# Nanobody substitutions on a helical face of a bacterial redox protein

The surface covered by this nanobody was a helical face of a bacterial redox protein, mixing greasy side chains with polar and positively charged ones. All structures and binding effects described here were computed rather than measured.

Target sequence: MATITATYLGDLRVESVHVASGARLITDAPVDNNGKGEGFSPTDLCATALASCAMTIIGIYGKMHDVDVTGTSIEVTKTMSANPRRIGKLEVVFTMPDREYTDKQKTMIERAAHTCPVHLSLHPDVEQVFTFHWKR

Starting nanobody: QVQLAETGGGLVQPGGARTLSCAASESIEDFFLTGWYRQAPGKPRELVAEILINDATNYGDSLKGRFTISRDNAANTVNLQMNNLAPEDTALYYCNAAAWKGDNFYQYWGQGTQVTVSS

Co-folded model of the target and the binder:
Amino acid sequence: MATITATYLGDLRVESVHVASGARLITDAPVDNNGKGEGFSPTDLCATALASCAMTIIGIYGKMHDVDVTGTSIEVTKTMSANPRRIGKLEVVFTMPDREYTDKQKTMIERAAHTCPVHLSLHPDVEQVFTFHWKR
Amino acid sequence: QVQLAETGGGLVQPGGARTLSCAASESIEDFFLTGWYRQAPGKPRELVAEILINDATNYGDSLKGRFTISRDNAANTVNLQMNNLAPEDTALYYCNAAAWKGDNFYQYWGQGTQVTVSS
Repeated sequence: MATITATYLGDLRVESVHVASGARLITDAPVDNNGKGEGFSPTDLCATALASCAMTIIGIYGKMHDVDVTGTSIEVTKTMSANPRRIGKLEVVFTMPDREYTDKQKTMIERAAHTCPVHLSLHPDVEQVFTFHWKR
Repeated sequence: QVQLAETGGGLVQPGGARTLSCAASESIEDFFLTGWYRQAPGKPRELVAEILINDATNYGDSLKGRFTISRDNAANTVNLQMNNLAPEDTALYYCNAAAWKGDNFYQYWGQGTQVTVSS
């Protein structure tokens, strides 16, 4: 069974379907690559996958240890490299909720983020930078 | 189905040392997290130690640096070295692991091994 099916819609757009759930996603080329810039590009999906994967692991770790990370916000900056065109750097900034966390909780949450499967799967030349803003 | 088996429990005198060992039916290198919990009679289960797939470690607050968790990939075990044991360390010690199976995240528990520190 395929995990994903996809269809080229023309105009540099691709629709992908997650087979098990029916969820849909459309990618579009960025404006600087002759797209409309109205949605996610394929490399934007890589950036998003890294951020959401790391956040999921943080959430799982939190649940296992009764540490509430609900309300964490995330900003991702994607920087492209050349020769060939590829993702060079993904900077993921986590702004943690305004709650008290112990130093041990902070340390383990930050280390857990680096265990996520997407982080481990990206090419080693992609620089991945995780930054945490702790309010307390 | 992942199975976890604890060994190394038993009776020990105060001040003594013990190593608990947790053997897994699958490679421990695939586990996101492996750890040890303990439960004394009439008390809630508490974290003793845990080690993540990237070797980050965490310890329960009450252990005062007396316990060390380590992973032995060759033996496929996660070990808990316990030093300077005291009667308050008497408990049933459980091995715990967490892993992805396909798209799902599961936790697994051993049956436990009893450590009894004589007073």

Residues are numbered sequentially along each chain, not by an antibody scheme. The nanobody's CDR1 and CDR3 loops lay over target I57, I60, Y61 and M64, while CDR2 reached Y61, H65 and the stretch from K104 to T115. Each mutant was built on, and compared with, the best design so far, called the reference.

## T115 and the patch around I60

The I53M substitution changed a CDR2 isoleucine that rested against target T115. Predicted binding went up, and the mutant became the reference. M53 touched the same threonine, so the contacts did not explain the gain, though an unbranched side chain may have settled more easily.

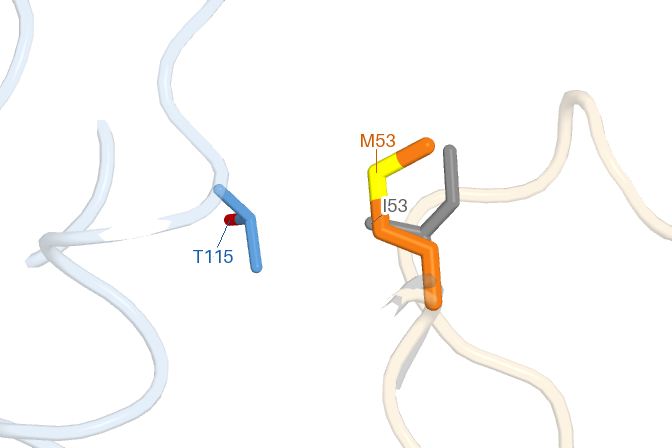
I53M beside target T115, with the old side chain gray, the new one orange and target residues blue. The close-ups each come from a single predicted structure, whose polar contacts are dashed; some don't hold up in repeat predictions, and the text doesn't count them.

F32W/F105Y altered two aromatics: F32 in CDR1 lay against target I57, Y61, A112 and T115, and F105 in CDR3 against I60 and M64. In silico, affinity improved, and both substitutions were carried forward. W32 gave up A112 but reached I60 and M64 and hydrogen-bonded to T115, while Y105 kept only I60. Tryptophan's broad ring and NH donor plausibly helped, but the pair was tested together.

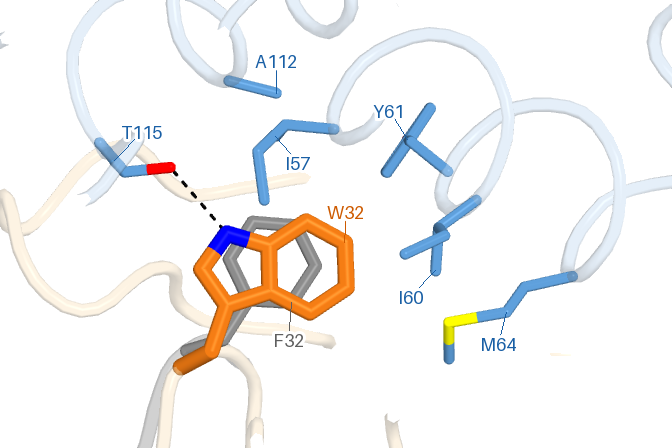
F32W with target I57, I60, Y61, M64, A112 and T115.

## Y61, M64, H65 and M108

E50Y replaced a CDR2 glutamate that hydrogen-bonded to target Y61 and H65 and leaned on Y61 and M108. The modelled interaction lost much of its strength against the reference. No reliable binding arrangement emerged; tyrosine probably could not reproduce the carboxylate's hydrogen bonds in that space.

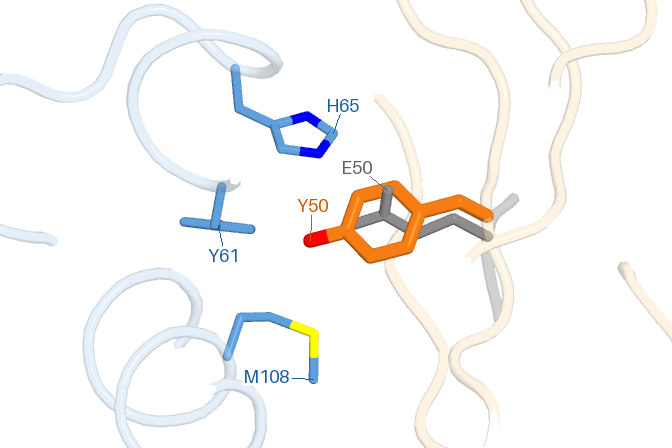
E50Y with target Y61, H65 and M108.

L33K put a charge in place of the CDR1 leucine nestled against target Y61 and M64. Predicted binding went down sharply. K33 kept only M64, the nanobody's L52 and N54 lost contacts with R111, and its A98 left M64. Lysine likely suited this greasy spot poorly and unsettled its neighbors.

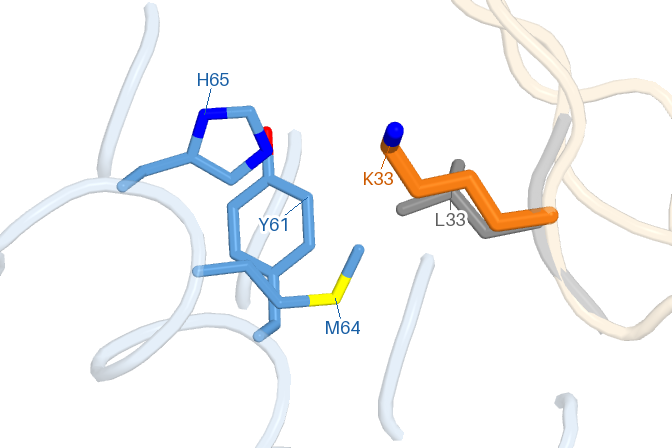
L33K with target Y61, M64 and H65.

N58A shortened a CDR2 residue that touched target M108. Computed affinity was on par with the reference, which was retained. A58 still met M108, as now did the nanobody's A56, suggesting that the amide had been dispensable.

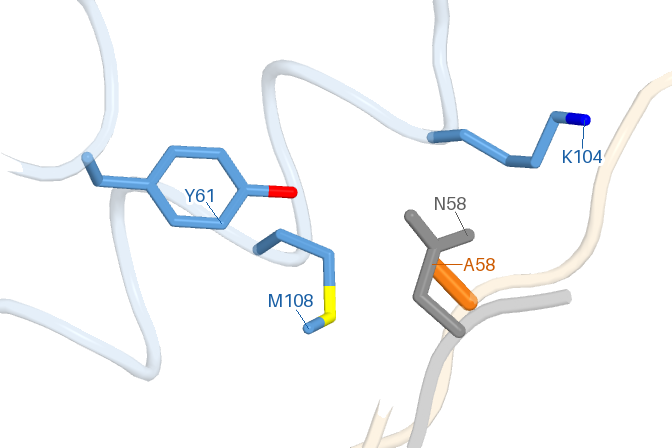
N58A with target Y61, K104 and M108.

E50T/Q107I changed the glutamate bonded to target Y61 and H65, along with a CDR3 glutamine lying on M64. The predicted interaction was far weaker. The complex could not be modelled with confidence. Threonine may have been too short to bridge Y61 and H65, though Q107I could also have contributed.

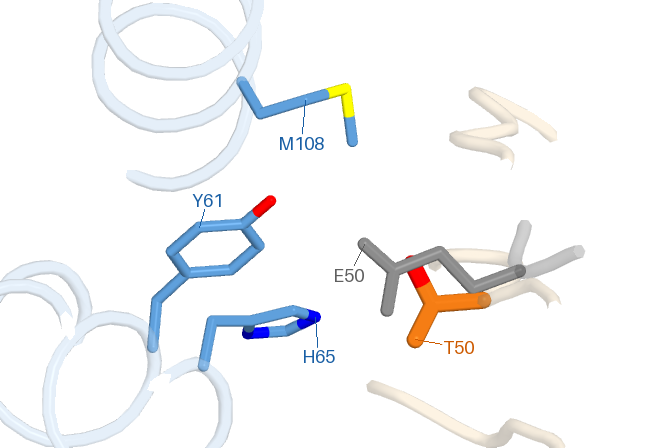
E50T with target Y61, H65 and M108.

L33N/T57F replaced the leucine on target Y61 and M64 and a CDR2 threonine that only grazed M108. Expected binding fell steeply. No dependable placement was found. Losing leucine's hydrophobic packing was a plausible cause, inseparable here from the added bulk of F57.

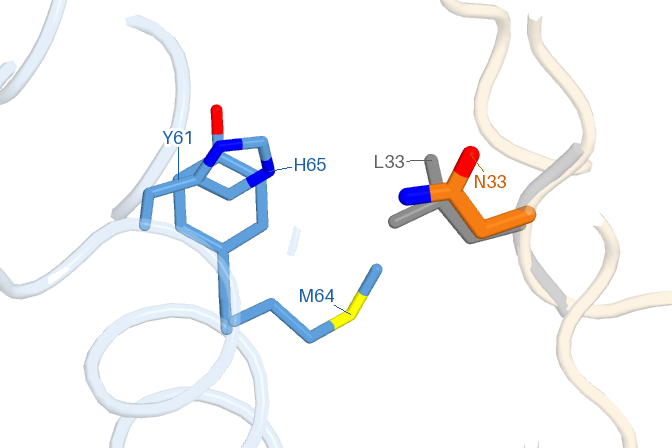
L33N with target Y61, M64 and H65.

## The R111 side and the aromatic contacts

N54Q/T57S changed that same threonine and N54, a CDR2 residue that touched target T115 and hydrogen-bonded with R111, both through its own backbone and to the arginine's. In silico, affinity declined greatly. Q54 instead lay against H114 and bonded to its backbone, while S57 still skimmed M108. The nanobody's L52 gained T115, but W32 lost its hydrogen bond there. The longer amide may have overshot its partner.

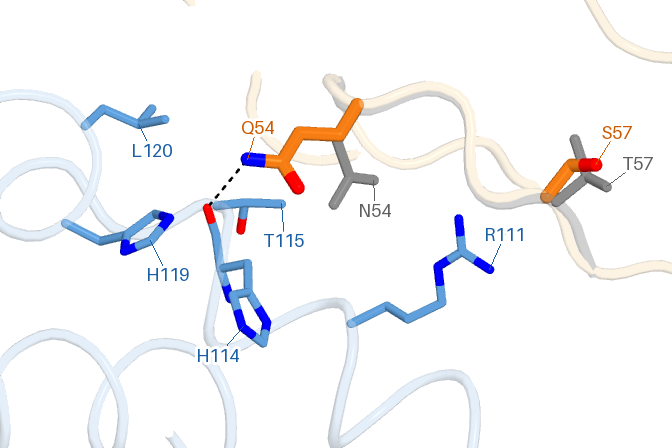
N54Q/T57S with target R111, H114, T115, H119 and L120.

W32Y/Y105M exchanged the tryptophan spanning target I57, I60, Y61, M64 and T115, and the tyrosine on I60. The computed interaction lost a great deal of strength. M105 kept I60, but Y32 held only I57 and T115, without the hydrogen bond, and CDR2 lost contacts with M108 and R111. The smaller ring probably covered too little, although neither substitution was tested alone.

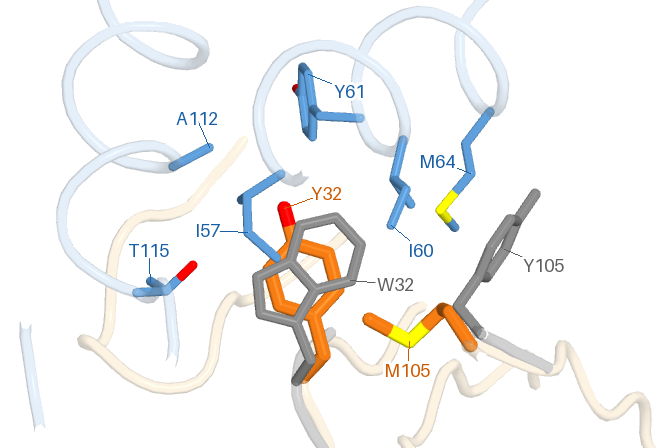
W32Y/Y105M with target I57, I60, Y61, M64, A112 and T115.

L33T/N58L altered the leucine against target Y61 and M64 and the asparagine against M108. Predicted binding dropped a long way. L58 reached K104 as well as M108, but T33 merely brushed M64, and CDR2 contacts with M108 and R111 disappeared elsewhere. As with lysine and asparagine, the result fitted a need for leucine's greasy bulk at 33, without clearing L58.

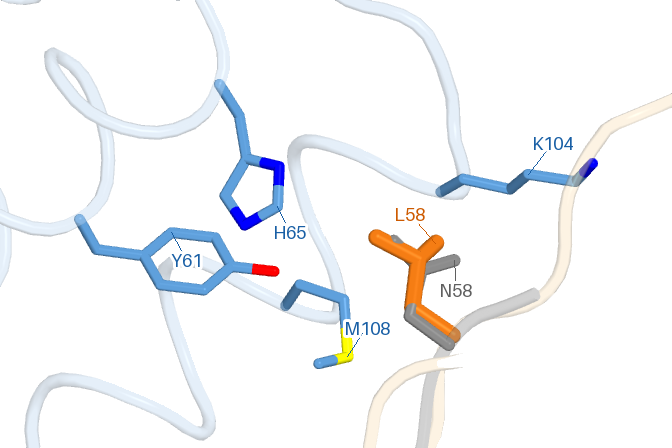
N58L with target Y61, H65, K104 and M108.

E50Y/Y105F again replaced the glutamate bonded to target Y61 and H65, and removed the hydroxyl from the ring on I60. Modelled affinity declined severely. The nanobody's position was again uncertain. Since E50Y alone had done the same, the mutant said little about position 105.

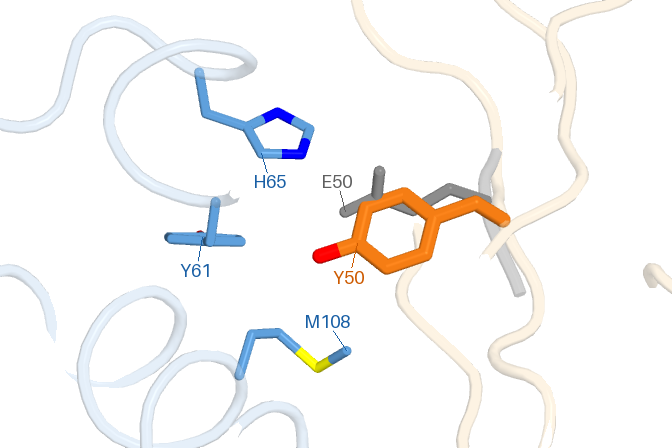
E50Y with target Y61, H65 and M108.

## CDR2 along K104, M108 and R111

T57N/Y59N changed the threonine at the edge of target M108 and a CDR2 tyrosine whose backbone hydrogen-bonded to K104. The predicted interaction kept roughly the strength of the reference, which stayed in place. N57 hardly met M108, N59 made no lasting contact, and the nanobody's A98 left M64. Its N58 picked up K104, perhaps offsetting the losses.

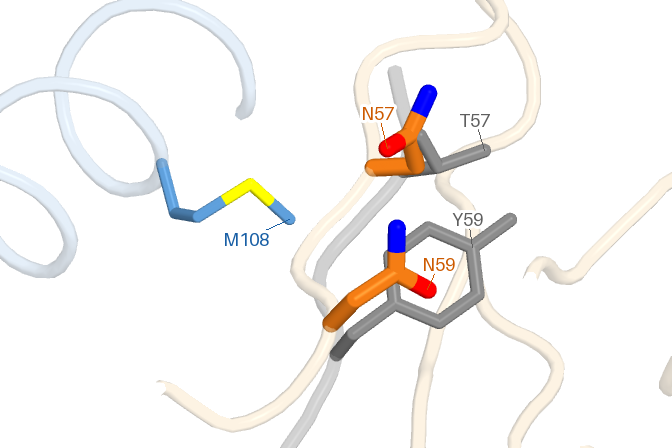
T57N/Y59N with target M108.

N58A/Y105F combined substitutions at the asparagine on target M108 and the tyrosine on I60. Predicted binding went up, making this mutant the reference. A58 touched K104 and M108, A56 gained M108, and F105 recovered M64. Because N58A alone had been neutral, the gain likely came from phenylalanine's better fit to this greasy patch, or from the two together.

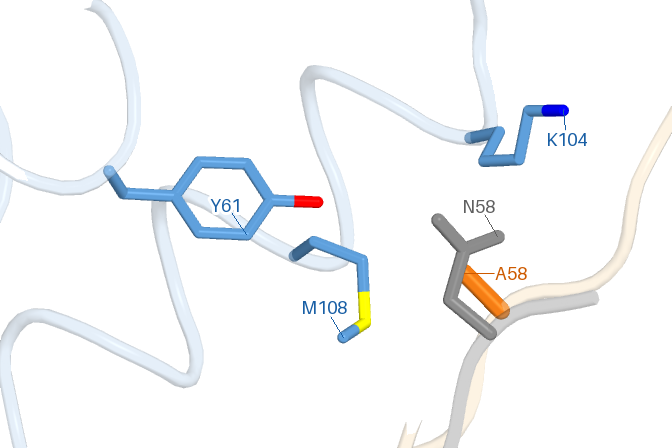
N58A with target Y61, K104 and M108.

L52F/N54D replaced a CDR2 leucine set against target M108, R111 and A112, and the asparagine bonded to R111. In silico, affinity declined markedly. F52 traded R111 for Y61 and T115, D54 formed a salt bridge with R111 in place of the backbone hydrogen bonds, and the nanobody's E50 and A56 lost M108. The new charge pair apparently could not make up for the rearranged loop.

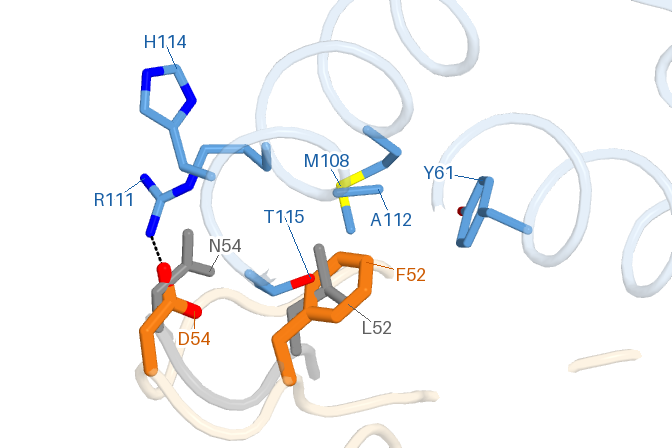
L52F/N54D with target Y61, M108, R111, A112, H114 and T115.

A56Y enlarged a CDR2 alanine tucked against target M108 and R111. The modelled interaction lost strength against the reference. Y56 kept only R111, and N54's backbone no longer bonded to that arginine, suggesting that the ring held the loop away.

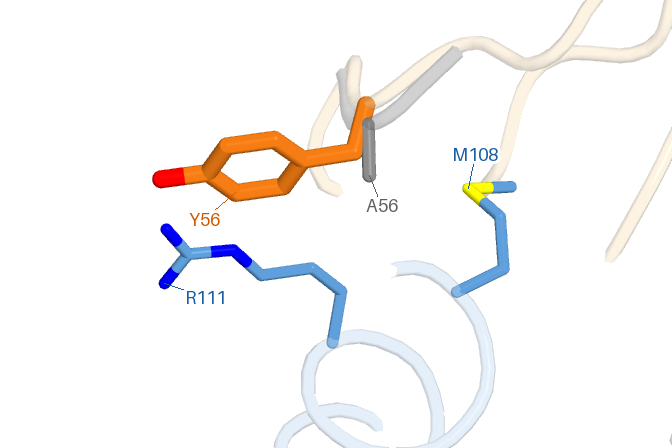
A56Y with target M108 and R111.

L33P/A58Y changed the leucine on target Y61 and M64 and the alanine on K104 and M108. Expected binding went down heavily. No credible complex was obtained. Proline may have distorted CDR1, tyrosine may have crowded CDR2, or both.

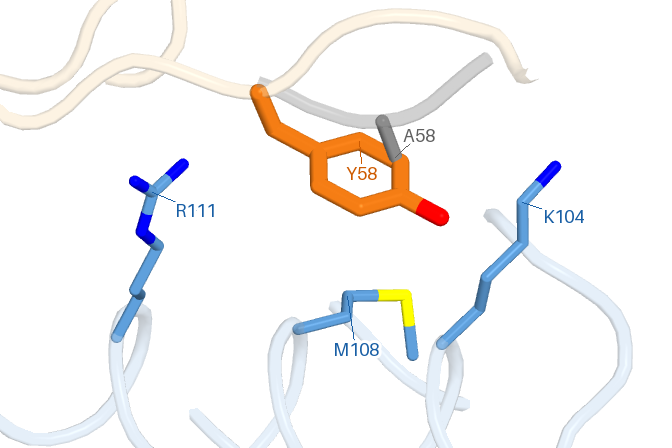
A58Y with target K104, M108 and R111.

## The interface as a whole

The best design carried F32W, I53M and N58A, with position 105 back at its original phenylalanine. It was predicted to bind far better than the starting nanobody, through a confidently modelled interface.

Final nanobody: QVQLAETGGGLVQPGGARTLSCAASESIEDFWLTGWYRQAPGKPRELVAEILMNDATAYGDSLKGRFTISRDNAANTVNLQMNNLAPEDTALYYCNAAAWKGDNFYQYWGQGTQVTVSS

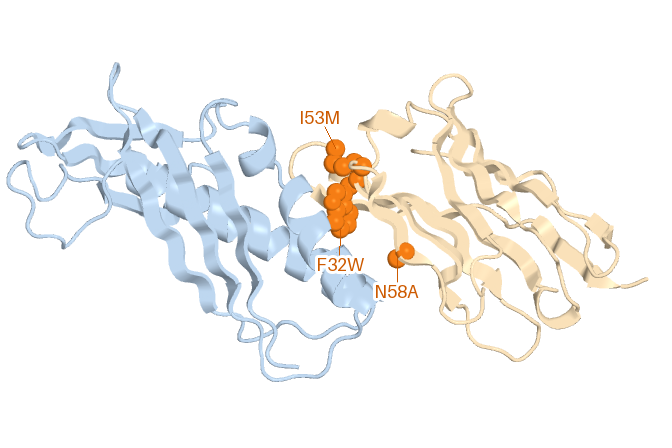
The final complex, with the target pale blue, the nanobody pale orange and side chains differing from the start as orange spheres.

The predictions favored broad hydrophobic cover over target I57, I60, Y61 and M64, supplied by the nanobody's W32, L33 and F105, with W32 also hydrogen-bonding to T115. They favored E50's carboxylate facing Y61 and H65, and a close-fitting CDR2: L52 against M108, R111 and A112, M53 on T115, N54 bonded to R111, and a small alanine at 56. Position 58 accepted alanine or asparagine, and 57 and 59 tolerated asparagine together.

They disfavored replacing E50, putting charged or polar residues or proline at 33, and adding a large ring at 56. Mutants that shrank W32, enlarged 52 or 58, or lengthened or charged N54 also fared poorly, though each of those substitutions came paired with another.